The site on this GatB/YqeY domain-containing protein, from the unclassified Parcubacteria group, posed a mixed chemical problem. Its helices carried acids and lysines right beside nonpolar side chains, and they ended in a proline-rich tail with an exposed backbone. A binder had to cover the greasy parts without leaving nearby polar groups short of partners. All structures and binding effects described here were predicted by computation, and none was measured.

Target sequence: MNLKETINQDLKDALRNKEELKVSVFRMLLSALANKEIELMKKTQGLSEEEAGQVLKKEIKNRKKSIEAFQQGGREDLVQKEEKEKEILEKYLPPE

Starting nanobody (VHH): EVQLVESGGGLVQAGGSLRLSCVASGITSGLVAMAWYRQPPGNERDWVATIAFWEIKYADSVKGRFTVSRDNAKNTLYLQMNSLEPEDTATYYCWDNYNRIWGQGTLVTVSS

Residues are numbered sequentially along each chain, without an antibody numbering scheme. At the start, the binder's S29 in CDR1 and Y98 in CDR3 both hydrogen-bonded to target D10. In CDR2, F53 lay against the target's N-terminal residues, and W54 sat between the helix bearing target G53 and the tail. Binder A35, T50, A52, E55, W95 and N97 gathered around the tail's P94 and P95.

Each design was made from the best one so far, the incumbent, and compared with it. All edits were to the binder.

## Design 1: S29L

S29L in CDR1 was predicted to be harmful. The serine had hydrogen-bonded to target D10, and with leucine no reliable complex emerged. A hydrocarbon side chain cannot donate a hydrogen bond, so it was probably a poor neighbour for the carboxylate. The starting design remained the incumbent.

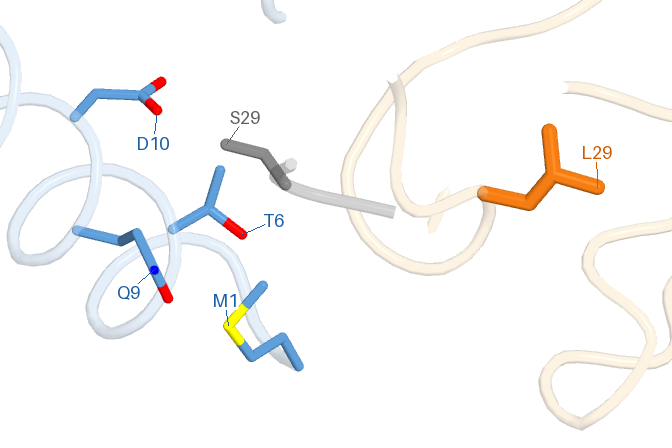
S29L near target Q9 and D10, overlaid on the earlier pose, with the old side chain gray, the new one orange and target residues blue. In every panel, a dashed line is a polar contact in that particular model; a bond that most other predictions lack is treated as absent in the text.

## Design 2: S29R, T50L, W54F

Together, S29R, T50L and W54F were predicted to be highly advantageous. Where serine had bonded only to target D10, arginine formed salt bridges with D10 and D13, lay against Q9 and hydrogen-bonded to its backbone. A long cationic side chain suits acids spaced a helical turn apart.

In CDR2, L50 kept threonine's contact with target P94 but lost P95. F54 stayed against target E49, G53, L56 and L93, giving up K57 and P94. Binder E55 gained a salt bridge to target K57, and the binder's own K57 paired with target E96, although the two lysines also came close. No edit could be credited alone, and all three were carried into the new incumbent.

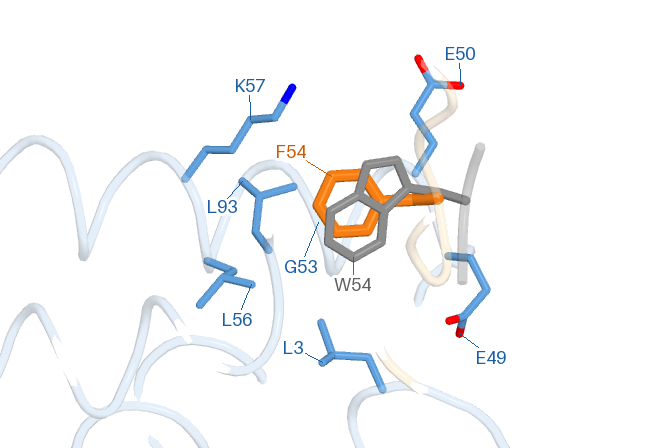
W54F among target E49, G53, L56, K57 and L93.

## Design 3: R29Q, N97Y, Y98N

The combination of R29Q, N97Y and Y98N was predicted to be severely damaging, and no dependable pose was found. Glutamine removed the charge facing target D10 and D13. In CDR3, N97 had hydrogen-bonded to the backbone of target E90 and K91, while Y98 had bonded to D10 and rested on K91 and Y92. Any of these changes could have been responsible, and the incumbent stood.

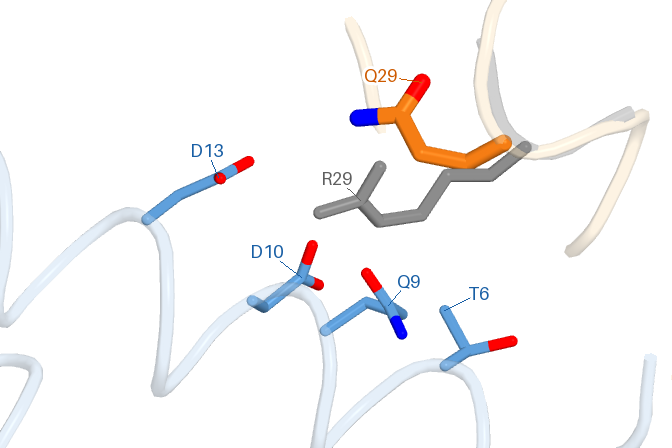
R29Q beside target Q9, D10 and D13, superposed on the earlier pose.

## Design 4: A33G, F53E, N97G

A33G, F53E and N97G were jointly predicted to be very harmful and were dropped. The binder could no longer be placed with confidence. The glycines removed a methyl group that had touched target Y92 and P94 and an amide that had bonded to the target backbone. Glutamate put a charge where F53 had covered target M1, N2, L3 and T6, plausibly a further cost.

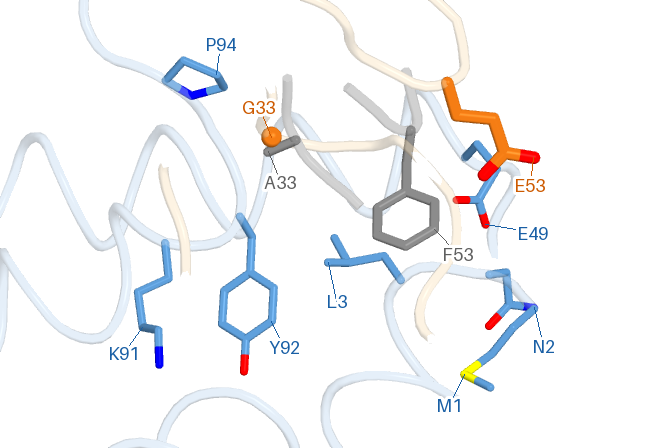
F53E and A33G with target M1, L3, Y92 and P94, overlaid on the earlier pose.

## Design 5: W95L

W95L, at the base of CDR3, was predicted to be helpful. The tryptophan had made no persistent target contact in the incumbent, and leucine only grazed target P95. The close approach between binder K57 and target K57 disappeared. Shedding bulk may have let the binder settle better, though the contacts offered little explanation. This design became the incumbent.

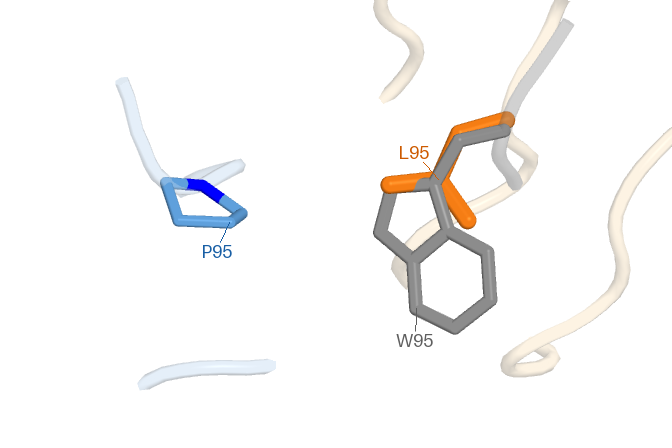
W95L next to target P95.

## Design 6: L50M, F54E, Y98F

A design carrying L50M, F54E and Y98F was predicted to be strongly damaging. It gave no trustworthy pose and was set aside. Glutamate replaced a ring lodged among target L3, L56 and L93, and its charge would also have faced target E49. Y98F removed the hydroxyl available to target D10, while methionine changed the contact with P94. Their separate effects were unresolved.

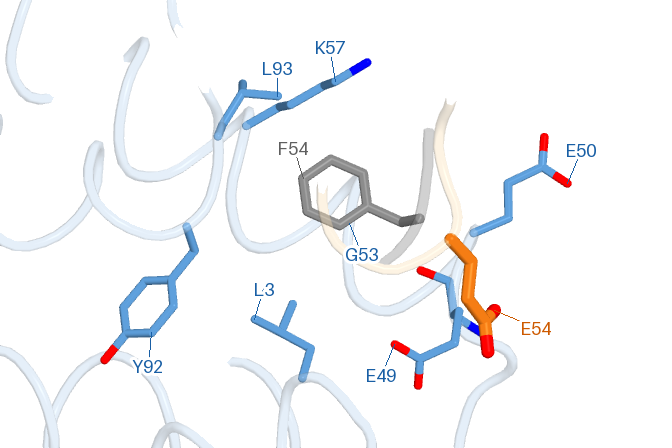
F54E among target L3, E49, G53 and L93, superposed on the earlier pose.

## Design 7: K57H

On its own, K57H in CDR2 was predicted to be harmful. The binder's lysine had formed a salt bridge with target E96, whereas histidine found no lasting partner. Being shorter and mostly uncharged, it probably could not engage the acidic end of the tail. Lysine was retained.

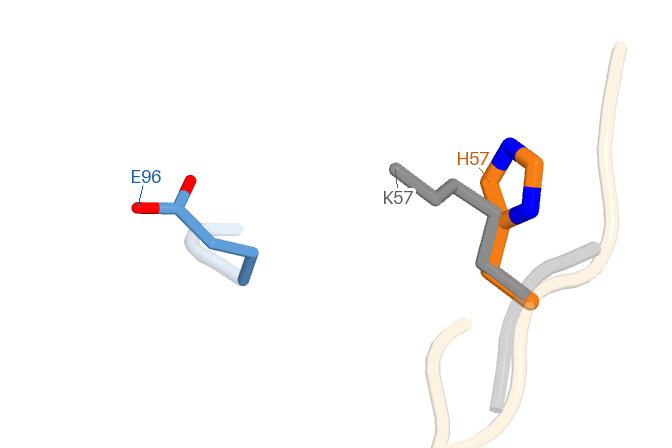
K57H near target E96.

## Design 8: L50I, F54S, L95S

L50I, F54S and L95S, made together, were predicted to be very damaging, leaving the pose uncertain and the incumbent in place. Serine could hardly fill the space that F54 had occupied against target G53, L56 and L93. That was the largest apparent loss, but the altered branching beside target P94 and the polar side chain near P95 may also have counted.

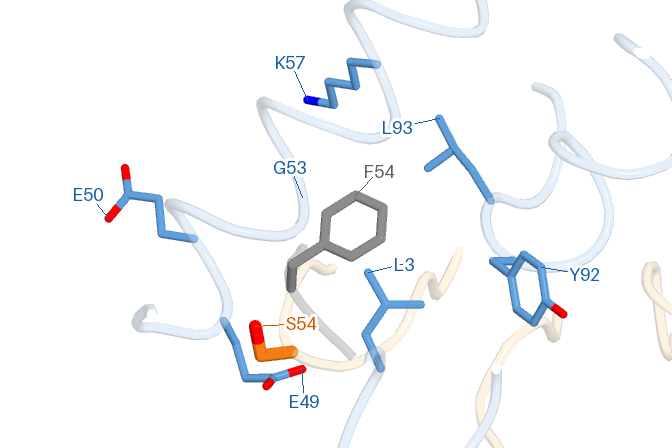
F54S with target L3, E49, G53 and L93, laid over the earlier pose.

## Design 9: E55K, N97G, R100K

The edits E55K, N97G and R100K were predicted to be highly harmful as a set. No convincing complex formed, and none of them was kept. E55K turned a salt-bridge partner of target K57 into a like charge. N97G again removed the amide that bonded to the target backbone, and R100K shortened the CDR3 side chain that had reached the backbone of target E87.

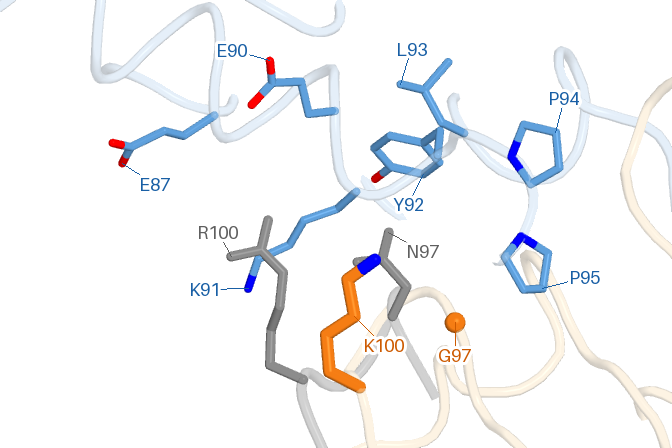
N97G and R100K beside target E87, E90, K91 and P94.

## Design 10: A52W

A52W in CDR2 was predicted to be severely damaging. Alanine had only brushed target Y92 and P94, and tryptophan yielded no reliable pose. The light contact probably marked a tight gap with too little room for an indole. Alanine stayed.

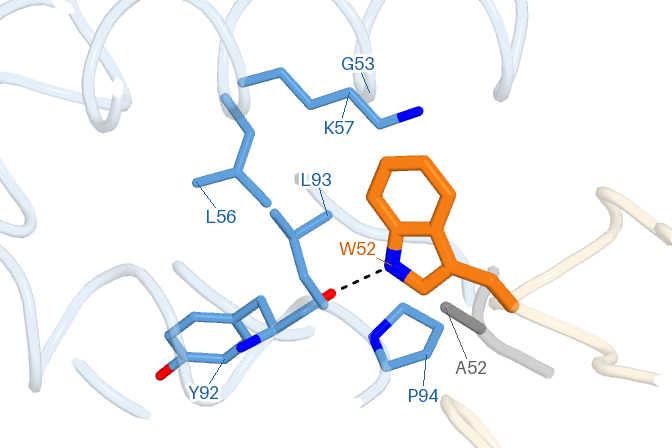
A52W near target L56, Y92, L93 and P94.

## Design 11: Y98E

Y98E was predicted to be very harmful and was discarded. Tyrosine had hydrogen-bonded to target D10, lain against K91 and Y92, and bonded to K91 through its backbone. With glutamate, the binder had no well-defined placement. Losing the ring and bringing an acid toward D10 were both plausible causes.

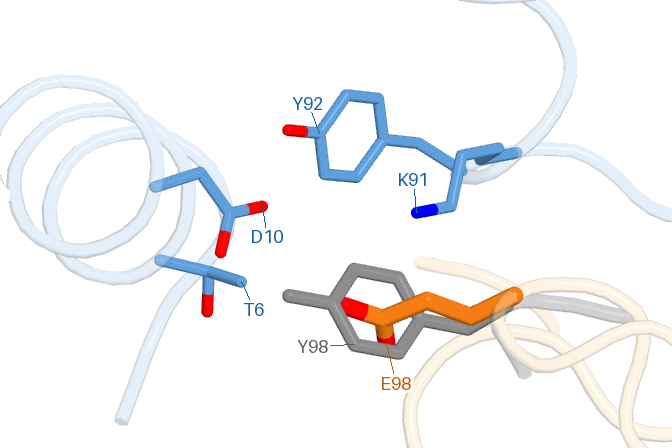
Y98E with target D10, K91 and Y92, overlaid on the earlier pose.

## Design 12: Y98K

Y98K, too, was predicted to be strongly damaging. Lysine formed a salt bridge with target D10 and still touched Y92, but the contacts with K91 were gone. Elsewhere, binder R29 lost its bond to the target Q9 backbone, F53 left target M1, F54 left target L3, and the two K57 side chains drew close again. A complementary charge apparently could not replace the ring's fit, so tyrosine was kept.

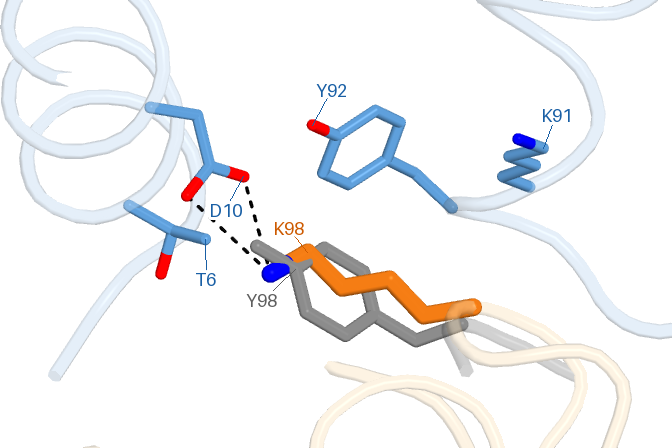
Y98K among target T6, D10, K91 and Y92.

## Design 13: Y98A

Trimming the same side chain with Y98A was predicted to be highly damaging. Alanine could neither reach target D10 nor cover K91 and Y92, and no credible pose remained. Because it added neither charge nor bulk, the result suggested that tyrosine's own contacts mattered. The incumbent was unchanged.

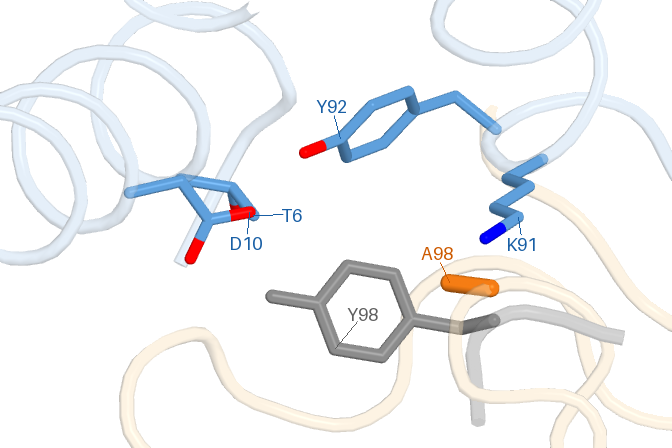
Y98A facing target D10, K91 and Y92.

## Design 14: F54W

Restoring tryptophan with F54W was predicted to be tolerated, with essentially no change. Both rings lay against target L3, E49, G53, L56, K57 and L93. Glycine's lack of a side chain probably left a flat patch on the target helix that either could cover. This also suggested that W54F had contributed little to the gain in design 2. Phenylalanine stayed.

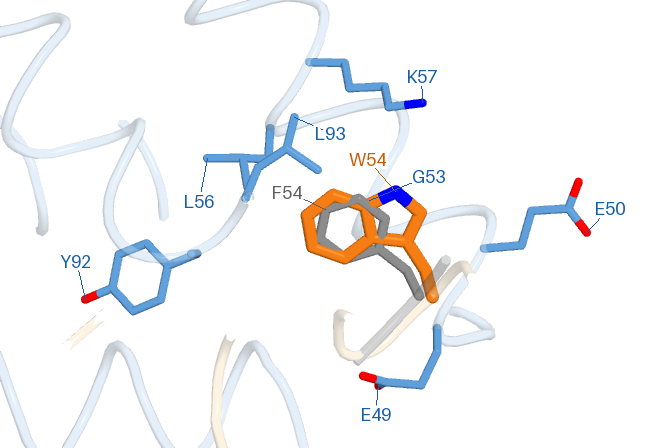
F54W against target E49, G53, L56, K57 and L93.

## Design 15: N97E

N97E was predicted to be severely harmful and was rejected. Asparagine had touched target P94 and hydrogen-bonded to the backbone of E90 and K91, while glutamate gave no dependable complex. Backbone carbonyls at the end of a helix need hydrogen-bond donors. An amide can supply these, whereas a carboxylate would probably be repelled.

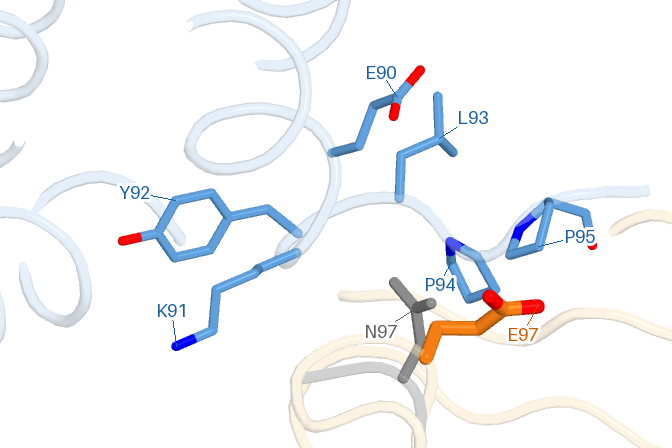
N97E beside target E90, K91 and P94, superposed on the earlier pose.

## Design 16: F53L

F53L was predicted to be advantageous. Leucine kept the contacts with target L3 and T6 but gave up M1 and N2, and binder F54 no longer touched target K57. The lost contacts did not explain the gain, although a compact aliphatic side chain may have fitted the start of this helix more comfortably. The edit was carried into a new incumbent.

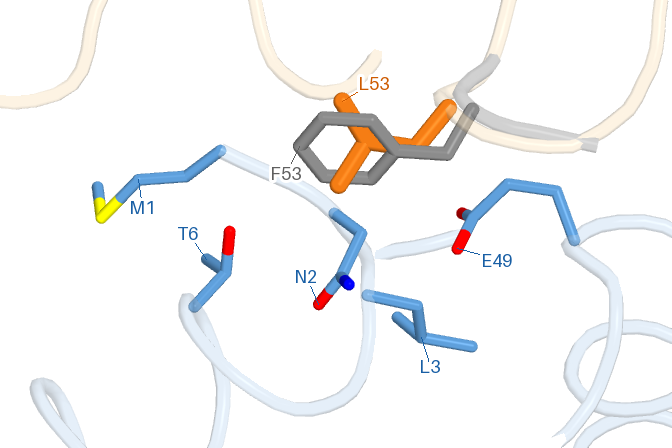
F53L near target M1, N2, L3 and T6.

## Design 17: R29S, L50T, F54W

Reversing the edits of design 2 with R29S, L50T and F54W was predicted to be very damaging. Serine made no stable contact where arginine had engaged target M1, Q9, D10 and D13. T50 still touched target P94, and W54 kept phenylalanine's partners while adding Y92. New contacts from binder K57 to target E96 and from binder Y98 to target T6 did not compensate.

Since F54W alone had been predicted to be harmless, the cost probably lay at position 29 or 50. The lost salt bridges pointed to 29, without isolating it. The incumbent held.

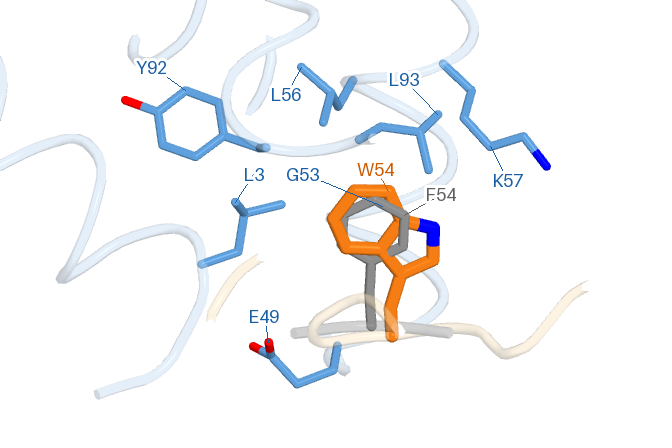
F54W among target L3, G53, L56, Y92 and L93.

## Design 18: A33V, A35I, N97I

A33V, A35I and N97I were collectively predicted to be highly harmful. No reliable pose was obtained, and the edits were dropped. All three original side chains had touched target P94, so the branched replacements may have crowded the tail. Isoleucine at 97 also had no side-chain donor for the backbone of target E90 and K91.

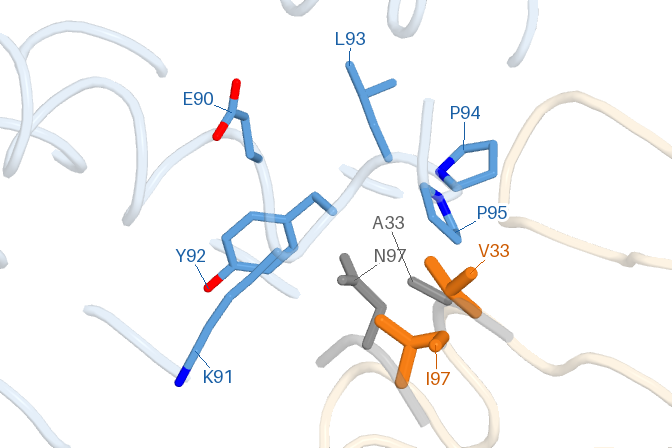
N97I and A33V around target K91, Y92 and P94.

## Design 19: F54M, N97G, R100G

With F54M, N97G and R100G, the change was predicted to be strongly damaging, and the complex was left undefined. Methionine replaced the flat ring over target G53 with a flexible chain. The glycines removed side chains that had bonded to the backbone of target E87, E90 and K91, and may have loosened CDR3. The loss could not be assigned to one edit, and the incumbent remained.

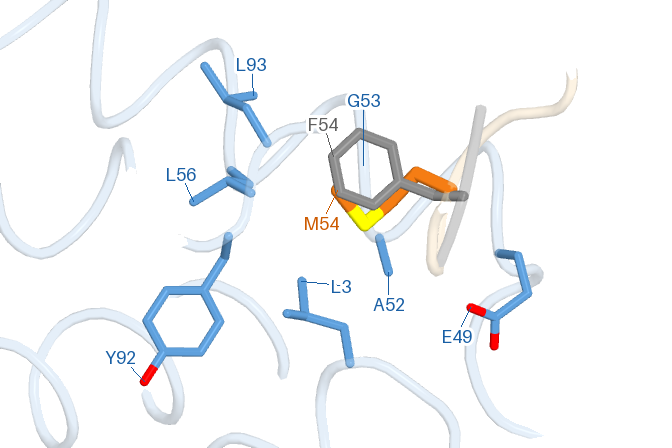
F54M among target L3, G53, L56 and L93.

## The resulting binder and the target's preferences

The best binder was design 16, carrying S29R, T50L, F53L, W54F and W95L. It had a confidently modelled interface and was predicted to be highly advantageous relative to the start.

Final sequence: EVQLVESGGGLVQAGGSLRLSCVASGITRGLVAMAWYRQPPGNERDWVALIALFEIKYADSVKGRFTVSRDNAKNTLYLQMNSLEPEDTATYYCLDNYNRIWGQGTLVTVSS

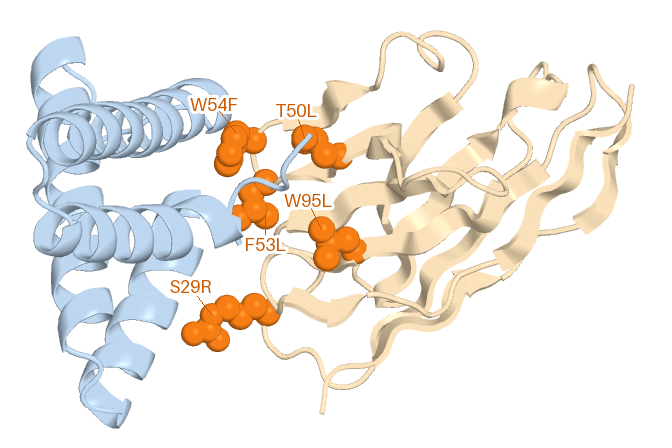
The whole final complex, with the target pale blue, the binder pale orange and side chains that differ from the start as orange spheres.

The predictions favored polar groups matched to specific partners. On the binder, these were arginine at 29 for target D10 and D13, lysine at 57 for target E96, and asparagine at 97 for the backbone of target E90 and K91. Tyrosine at 98, combining a ring against target K91 and Y92 with a hydroxyl for D10, outperformed every replacement tried. Binder E55 and R100 added bonds to target K57 and the E87 backbone, but neither was tested alone.

For the nonpolar surfaces, the predictions favored phenylalanine or tryptophan at 54 over target G53, L56 and L93, and leucine at 53 against target L3 and T6. Around the tail's prolines, they favored alanine at 52 and leucine over tryptophan at 95. Leucine at 50 and the alanines at 33 and 35 were supported only by combined edits.

The clearest things to avoid, by prediction, were leucine at 29, a bulky ring at 52, histidine at 57, an acid at 97, and trading the tyrosine at 98 for a small or charged side chain, even one that gained a salt bridge.